Designing a nanobody against a dual OB-containing protein

The target is a dual OB-containing domain-containing protein from Bacteroidota, and the sequence used here may be just one domain of it. The site is a patch made almost entirely of loops.

Target sequence: MEILILSKTKYGVTQACVGGICIENKQFVRLLDSQGRYQSEDTSFEIGDIWNINFTQSLHRREPHVEDVIINNQAFVKKVDTMESFIKDLNVTIWENDIMNIFDGKMLWQVNGKGYLSENTKNYPTNSVGFWISDVDLIFSNGYYIYEKNGSSKPIVYKGSEAPIHIIPKGKLIRLSLAKWWKPDGSENEERCYLQLSGWYSNKPESK

The binder is a nanobody of 112 residues, with three variable loops called CDR1, CDR2 and CDR3.

Starting sequence: EVQLVESGGGLVQAGGSLRLSCVASGITIEDSILAWYRQPPGNERDWVATIFRSITVYADSVKGRFTVSRDNAKNTLYLQMNSLEPEDTATYYCWDYDNEIWGQGTLVTVSS

Predicted complex (target, then binder):
Amino acid sequence: MEILILSKTKYGVTQACVGGICIENKQFVRLLDSQGRYQSEDTSFEIGDIWNINFTQSLHRREPHVEDVIINNQAFVKKVDTMESFIKDLNVTIWENDIMNIFDGKMLWQVNGKGYLSENTKNYPTNSVGFWISDVDLIFSNGYYIYEKNGSSKPIVYKGSEAPIHIIPKGKLIRLSLAKWWKPDGSENEERCYLQLSGWYSNKPESK
Amino acid sequence: EVQLVESGGGLVQAGGSLRLSCVASGITIEDSILAWYRQPPGNERDWVATIFRSITVYADSVKGRFTVSRDNAKNTLYLQMNSLEPEDTATYYCWDYDNEIWGQGTLVTVSS
């Protein structure tokens, strides 16, 4: 299947999380090696690449983190320069406008504005990743993109591999993700998946 | 073709002020995301400030001392630098987000 590479983030010291989307069936994937491990930090996968990949579904998954696949083989196809248009032309689900709409409308919000899923709701989105187009500009400050609307402030931690741009204009295509299940201090019987911003996409001018 | 041309650099004493200019051609700065970066001698480029429409954001190291503005009629981005410190010594670049274009840079030297 042809996979468009959407994200590459550092994991530990020597590994990388590589996320993509299958062009044929619009399945989100996280690409594990042939032994079910995270990719090496030296992986040849780059954001905007299309690769032809044979894979099997991972047996080690917990909702909403259902994207893990084990690669059997891979071959580079091409690079996409017009990422925003390419993704929109796939007719994939894109959450639009108010941040309350992300992840199928299933996010909870702490008093400090951080978004999360609670294990206790038993009501999870279909995927742990997705696309969003914000209705406000996002301002980068101290590792977070800040969504401000109606006197409310919602910080979204940045986890992408690229250097942050300090303003993401409204209308730009954004990739969001949910961190793995984790038990915050003081939340004795509640695991949470925290909201992350993992990338944004644009169409670069041909002169580049 | 897109071009950015910085000017206004020079030698200044600590505590002094300087205004840099970045003249743009091939883009309209009114709707652009534009930034100032600086590269201290022997170091990597560091982000200084970004402007988009009425929004400005600053690195913590320059907040309160530096001000970004623009003149849309002149298609020019400005960096007003006040209370300069020796650590502000660098080559200053303007940068356009959409085209990923840098200017040639203008050197600022702050003497103690």

Residues are numbered sequentially along each chain, not by an antibody scheme. The target's site includes charged residues (Asp137, Glu162, Lys172, Lys204), a stretch from Pro164 to Pro169, and Ile139 on a strand. Every structure and binding effect here comes from computation, not experiment. Each round mutates the parent, meaning the best design so far. The starting design is the first parent, and it has no reliably modelled position on the target.

Round 1. What happens when the binder's Val57, in CDR2, is mutated to Ala?

Result: The modelled interaction gets weaker. Alanine offers less hydrophobic surface than valine, but neither design docks reliably, so no particular contact explains the loss. The parent stays.

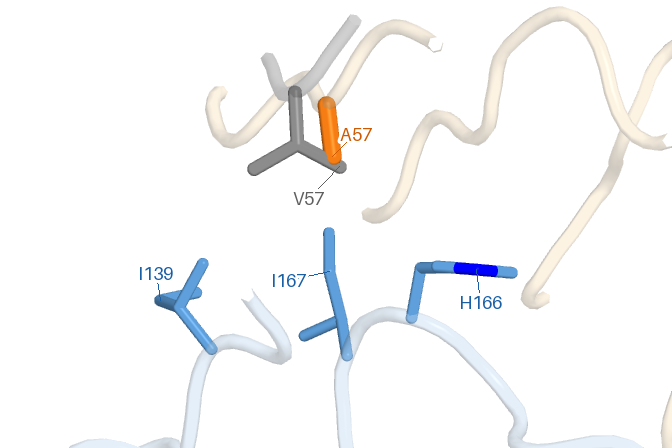
Val57 to Ala near the target's Ile139, His166 and Ile167, with the old side chain in gray, the new one in orange and target residues in blue. Throughout, dashed lines are the polar contacts of just the one model drawn; the description keeps to bonds found in a majority of the models.

Round 2. Also in CDR2, what is the effect of Phe52 to His?

Result: The mutation is predicted to impair binding and is dropped. It makes the ring smaller and more polar, but with both placements uncertain, the cause is unknown.

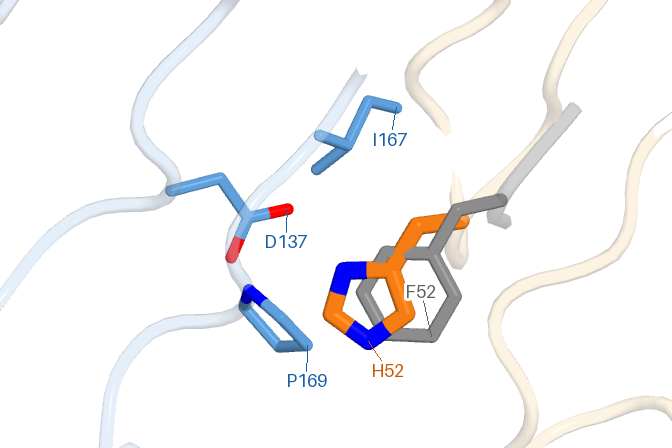
Phe52 to His, with the target's Asp137, Ile167 and Pro169.

Round 3. How does the binder fare with two CDR3 mutations, Tyr97 to Ser and Asp98 to Glu?

Result: Together they weaken the modelled interaction, and neither is kept. One removes an aromatic ring and the other lengthens an acidic side chain. Their effects cannot be separated, and there is still no dependable complex to interpret.

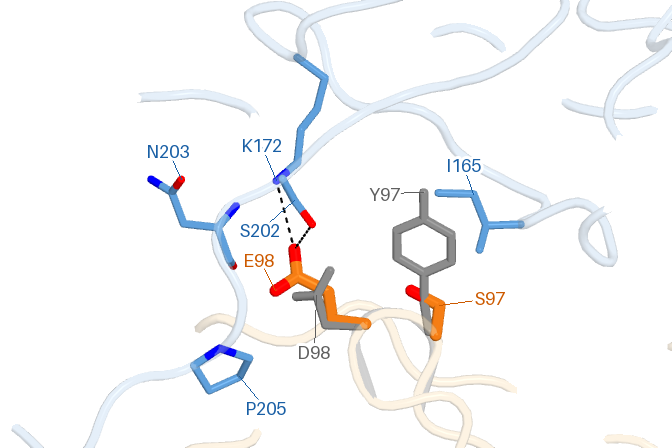
Tyr97 to Ser and Asp98 to Glu, with the old binder overlaid on the new pose beside the target's Ile165, Lys172, Ser202 and Pro205.

Round 4. What does Asp98 to Gln do on its own?

Result: It is predicted to impair binding, so the starting design remains the parent. Glutamine is polar but lacks aspartate's negative charge. That charge may matter, though these uncertain models cannot identify a partner for it.

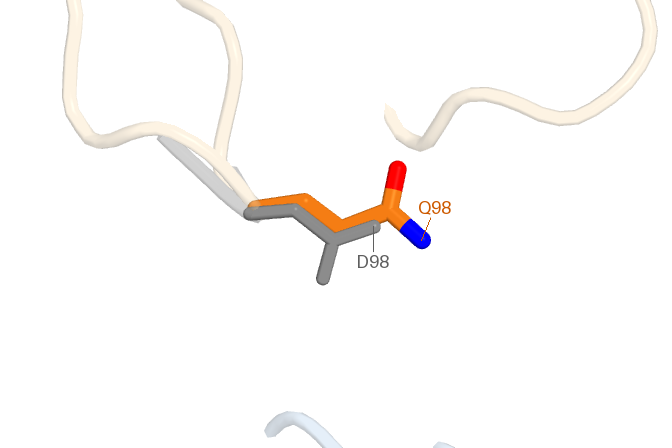
Asp98 to Gln, with the old binder overlaid on the new pose and no target residue near enough to show.

Round 5. Further along CDR3, what follows from Glu100 to Arg?

Result: The modelled interaction gets stronger. The binder now takes a well-defined position, with Arg100 forming a salt bridge, a close pairing of opposite charges, to the target's Glu162. A glutamate in the same place would probably be repelled, so the charge reversal plausibly helps anchor the loop. This design becomes the parent.

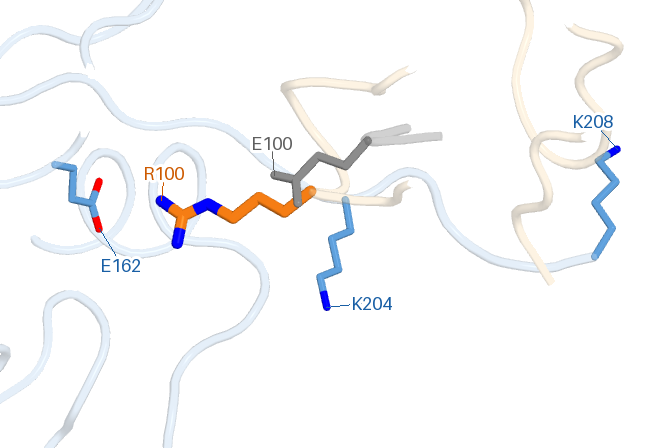
Glu100 to Arg, with the target's Glu162, Lys204 and Lys208.

Round 6. What comes of combining Gly26 to Asp in CDR1 with Phe52 to Thr in CDR2?

Result: The pair is predicted to impair binding severely. In the parent, Phe52 rests against the target's Pro169, while Gly26 makes no consistent contact. The variant no longer docks reliably. Threonine offers less packing surface, and replacing a glycine can strain a loop, so either could be responsible. Both are discarded.

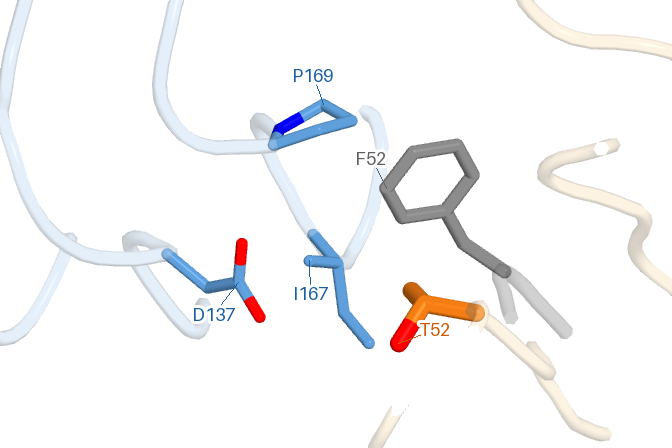
Phe52 to Thr, with the target's Asp137, Ile167 and Pro169.

Round 7. How does the design respond to Tyr97 to Arg in CDR3?

Result: The modelled interaction gets much weaker, and the parent is retained. Tyr97 lies against the target's Ile165, whereas the arginine variant has no settled position. A long, positively charged side chain may be a poor neighbor for this hydrophobic residue.

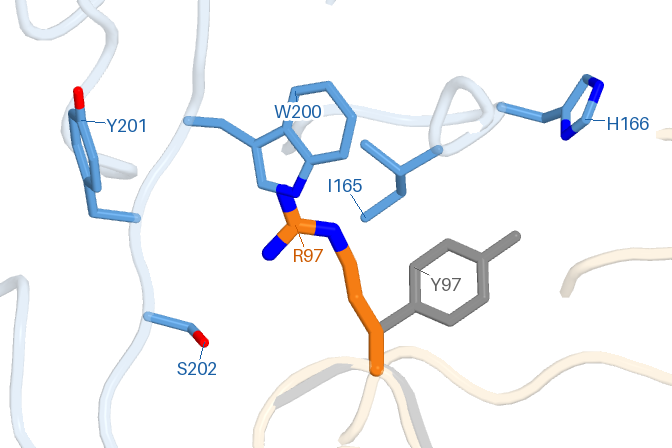
Tyr97 to Arg, overlaid on the parent's pose beside the target's Ile165, His166 and Trp200.

Round 8. One position along, what is the effect of Asp98 to His?

Result: Binding is predicted to be impaired. The parent's Asp98 forms a salt bridge with the target's Lys172, and with histidine the placement of the whole binder becomes uncertain. Histidine, like the glutamine tried earlier, has no negative charge, which suggests that this position needs an acid. Asp98 stays.

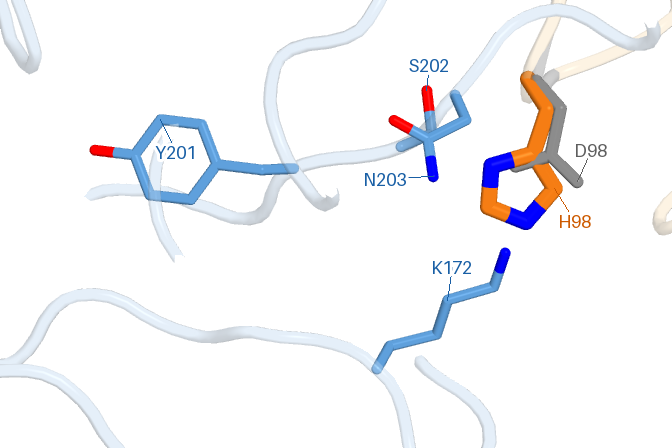
Asp98 to His, overlaid on the parent's pose beside the target's Lys172, Tyr201 and Ser202.

Round 9. What happens with Tyr97 to Lys?

Result: The modelled interaction weakens, though less than with arginine. Again a design that packs Tyr97 against the target's Ile165 gives way to one that cannot be placed reliably. Both long, basic side chains seem ill suited here, and the mutation is dropped.

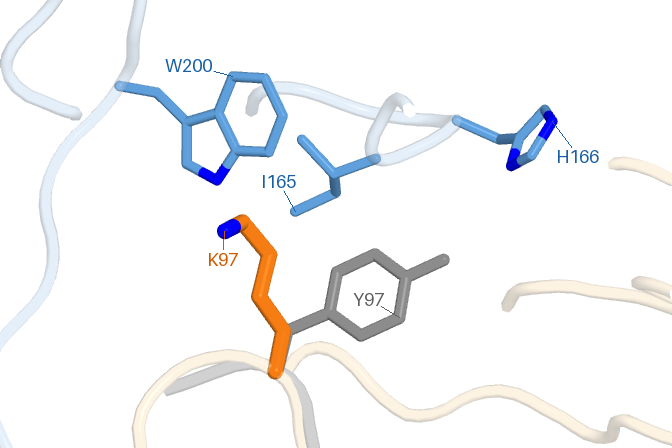
Tyr97 to Lys, overlaid on the parent's pose beside the target's Ile165, His166 and Trp200.

Round 10. What do Ile55 to Lys in CDR2 and Asp98 to Glu in CDR3 do together?

Result: They are predicted to improve binding. Ile55 packs against the target's Asp137 and Ile167. Lys55 gives up the Ile167 contact but stays against Asp137 and forms a salt bridge with it. Glu98 preserves the bridge to Lys172 and adds a backbone hydrogen bond with the target's Ser202. Both mutations look chemically well matched, and neither can be credited alone. Both enter the new parent.

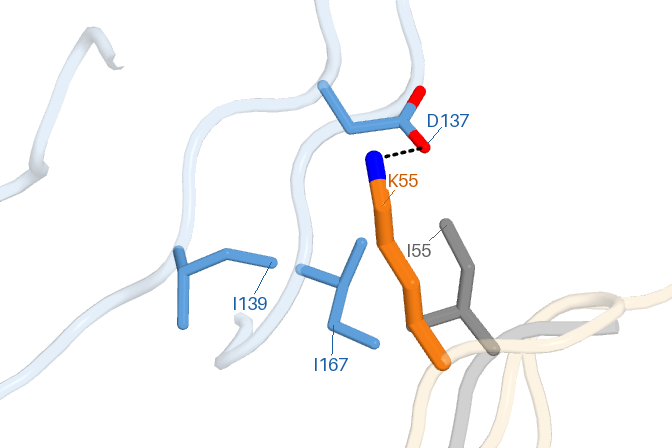
Ile55 to Lys, with the target's Asp137, Ile139 and Ile167.

Round 11. In CDR1, what is the effect of Ile33 to Val?

Result: The modelled interaction gets stronger, and Val33 is carried forward. Both side chains pack against the target's Ile165 and Pro169, so the contacts do not explain the gain. Valine is one carbon smaller and may simply fit this hydrophobic spot more easily.

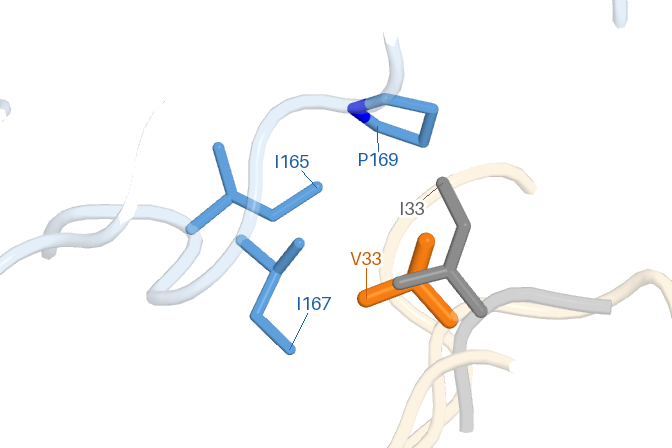
Ile33 to Val, with the target's Ile165, Ile167 and Pro169.

Round 12. How does the binder fare with Tyr97 to Gly?

Result: The mutation is predicted to improve binding and joins the parent. Tyr97 packs against the target's Ile165 and by now also hydrogen-bonds to His166, while Gly97 only grazes Ile165. Lost contacts cannot account for a gain. Glycine may relieve crowding or let CDR3 bend more favorably, which would fit the poor showing of arginine and lysine. Serine is also small, but its one test came with a second mutation and no reliable docking.

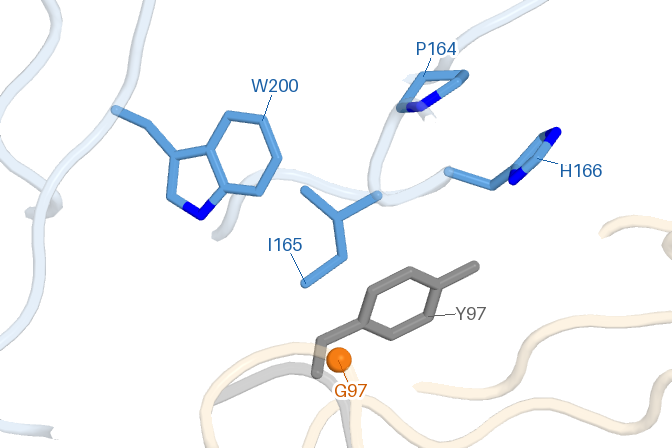
Tyr97 to Gly, with the target's Pro164, Ile165, His166 and Trp200.

Round 13. What happens when Val33 to Ile is paired with Phe52 to Thr?

Result: The modelled interaction is essentially unchanged, so the parent stays. Position 33 still meets the target's Ile165 and Pro169, and Thr52 meets Ile167 and Pro169 as Phe52 does. Nearby, the binder's Lys55 trades its Asp137 salt bridge for packing against Ile139 and Ile167, Val57 gains Ile139, and Thr50 loses His166. These shifts may cancel out. Thr52 is tolerated here, which casts suspicion on Asp26 in round 6, although the two designs differ elsewhere too.

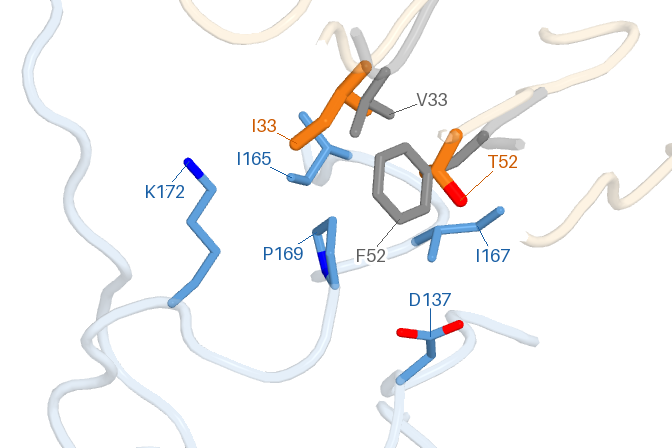
Val33 to Ile and Phe52 to Thr, with the target's Asp137, Ile165, Ile167, Pro169 and Lys172.

Round 14. What follows from Lys55 to Tyr in CDR2 together with Asn99 to Tyr in CDR3?

Result: The modelled interaction becomes far weaker. Tyr55 lies against the target's Ile167 but loses the salt bridge to Asp137, and the binder's Thr50 and Val57 both lose Ile167. Asn99 only brushes the target's Lys204 and Pro205, whereas Tyr99 packs against both and against Asn203. The added bulk may disturb the fit of CDR2, but the blame cannot be assigned to one mutation. Neither is kept.

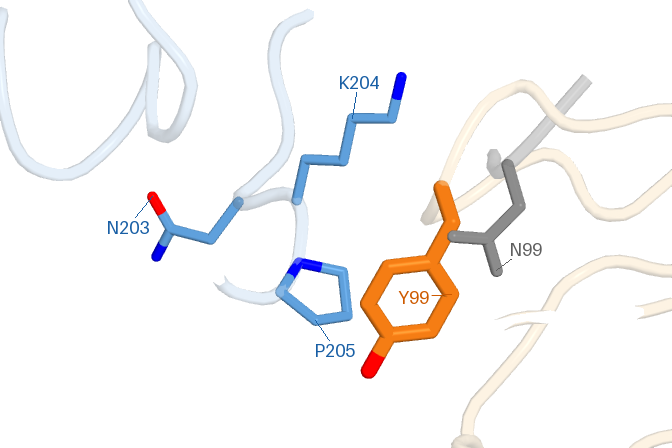
Asn99 to Tyr, with the target's Asn203, Lys204 and Pro205.

Round 15. What does adding a hydroxyl group through Phe52 to Tyr do?

Result: Predicted binding stays about the same. Tyr52 keeps the packing against the target's Ile167 and Pro169 and also reaches Asp137, with no evident benefit. The parent keeps Phe52.

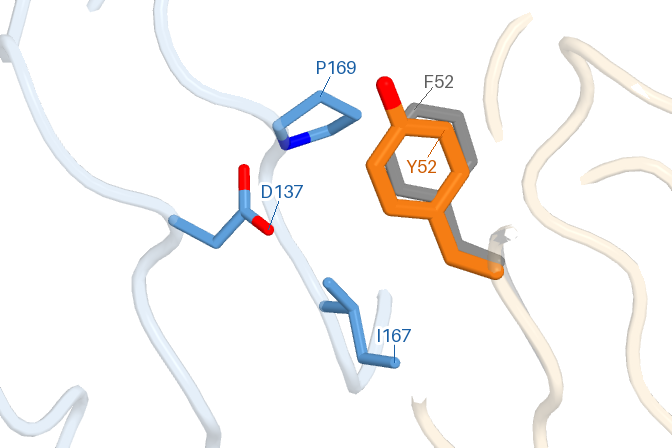
Phe52 to Tyr, with the target's Asp137, Ile167 and Pro169.

Round 16. In CDR3, what is the effect of Arg100 to Leu?

Result: It is predicted to impair binding, and Arg100 stays. Arginine packs against the target's Glu162 and forms a salt bridge with it, while leucine loses both interactions and touches Lys204 instead. With glutamate and leucine each inferior to arginine, positive charge appears to be what counts.

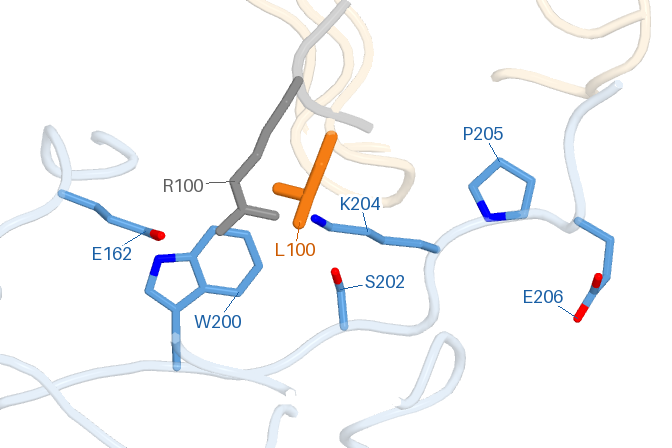
Arg100 to Leu, with target residues including Glu162, Trp200, Lys204 and Pro205.

The best design is the parent from round 12, which carries Ile33 to Val, Ile55 to Lys, Tyr97 to Gly, Asp98 to Glu and Glu100 to Arg. Its predicted binding is far better than that of the starting design, and its interface is modelled with confidence.

Final sequence: EVQLVESGGGLVQAGGSLRLSCVASGITIEDSVLAWYRQPPGNERDWVATIFRSKTVYADSVKGRFTVSRDNAKNTLYLQMNSLEPEDTATYYCWDGENRIWGQGTLVTVSS

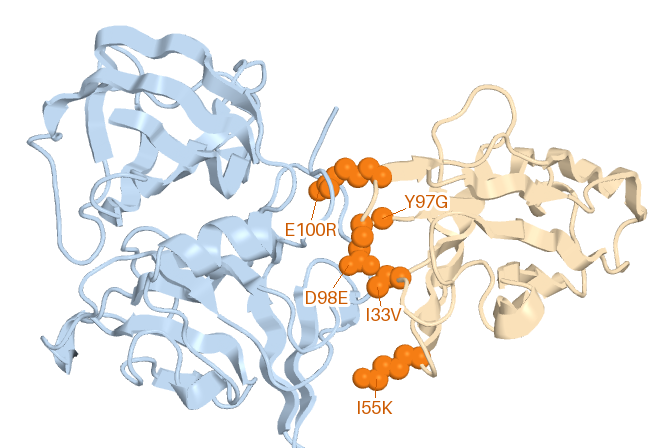
The final complex, with the target in pale blue, the binder in pale orange and side chains that differ from the start as orange spheres.

For this target, the predictions favor a largely hydrophobic center flanked by matched charges. In the center, the binder's Val33 covers the target's Ile165 and Pro169, and Phe52 covers Ile167 and Pro169. Framework residue Trp47 meets His166, Thr50 meets His166 and Ile167, and Val57 meets Ile167. Valine is preferred to isoleucine at 33, while position 52 accepts tyrosine and, alongside Ile33, threonine.

Around that center, the models favor arginine at 100 for the target's Glu162, an acid at 98 for Lys172, and lysine at 55 for Asp137. The evidence is clearest for Arg100, since Lys55 and Glu98 arrive together. Position 97 does best as glycine, despite making less contact.

The predictions argue against arginine or lysine at 97, glutamine or histidine at 98, and glutamate or leucine at 100. They also disfavor tyrosines at 55 and 99 together, and Asp26 combined with Thr52. Alanine at 57 and histidine at 52 look unfavorable too, though both are tested only in a binder with no reliable placement.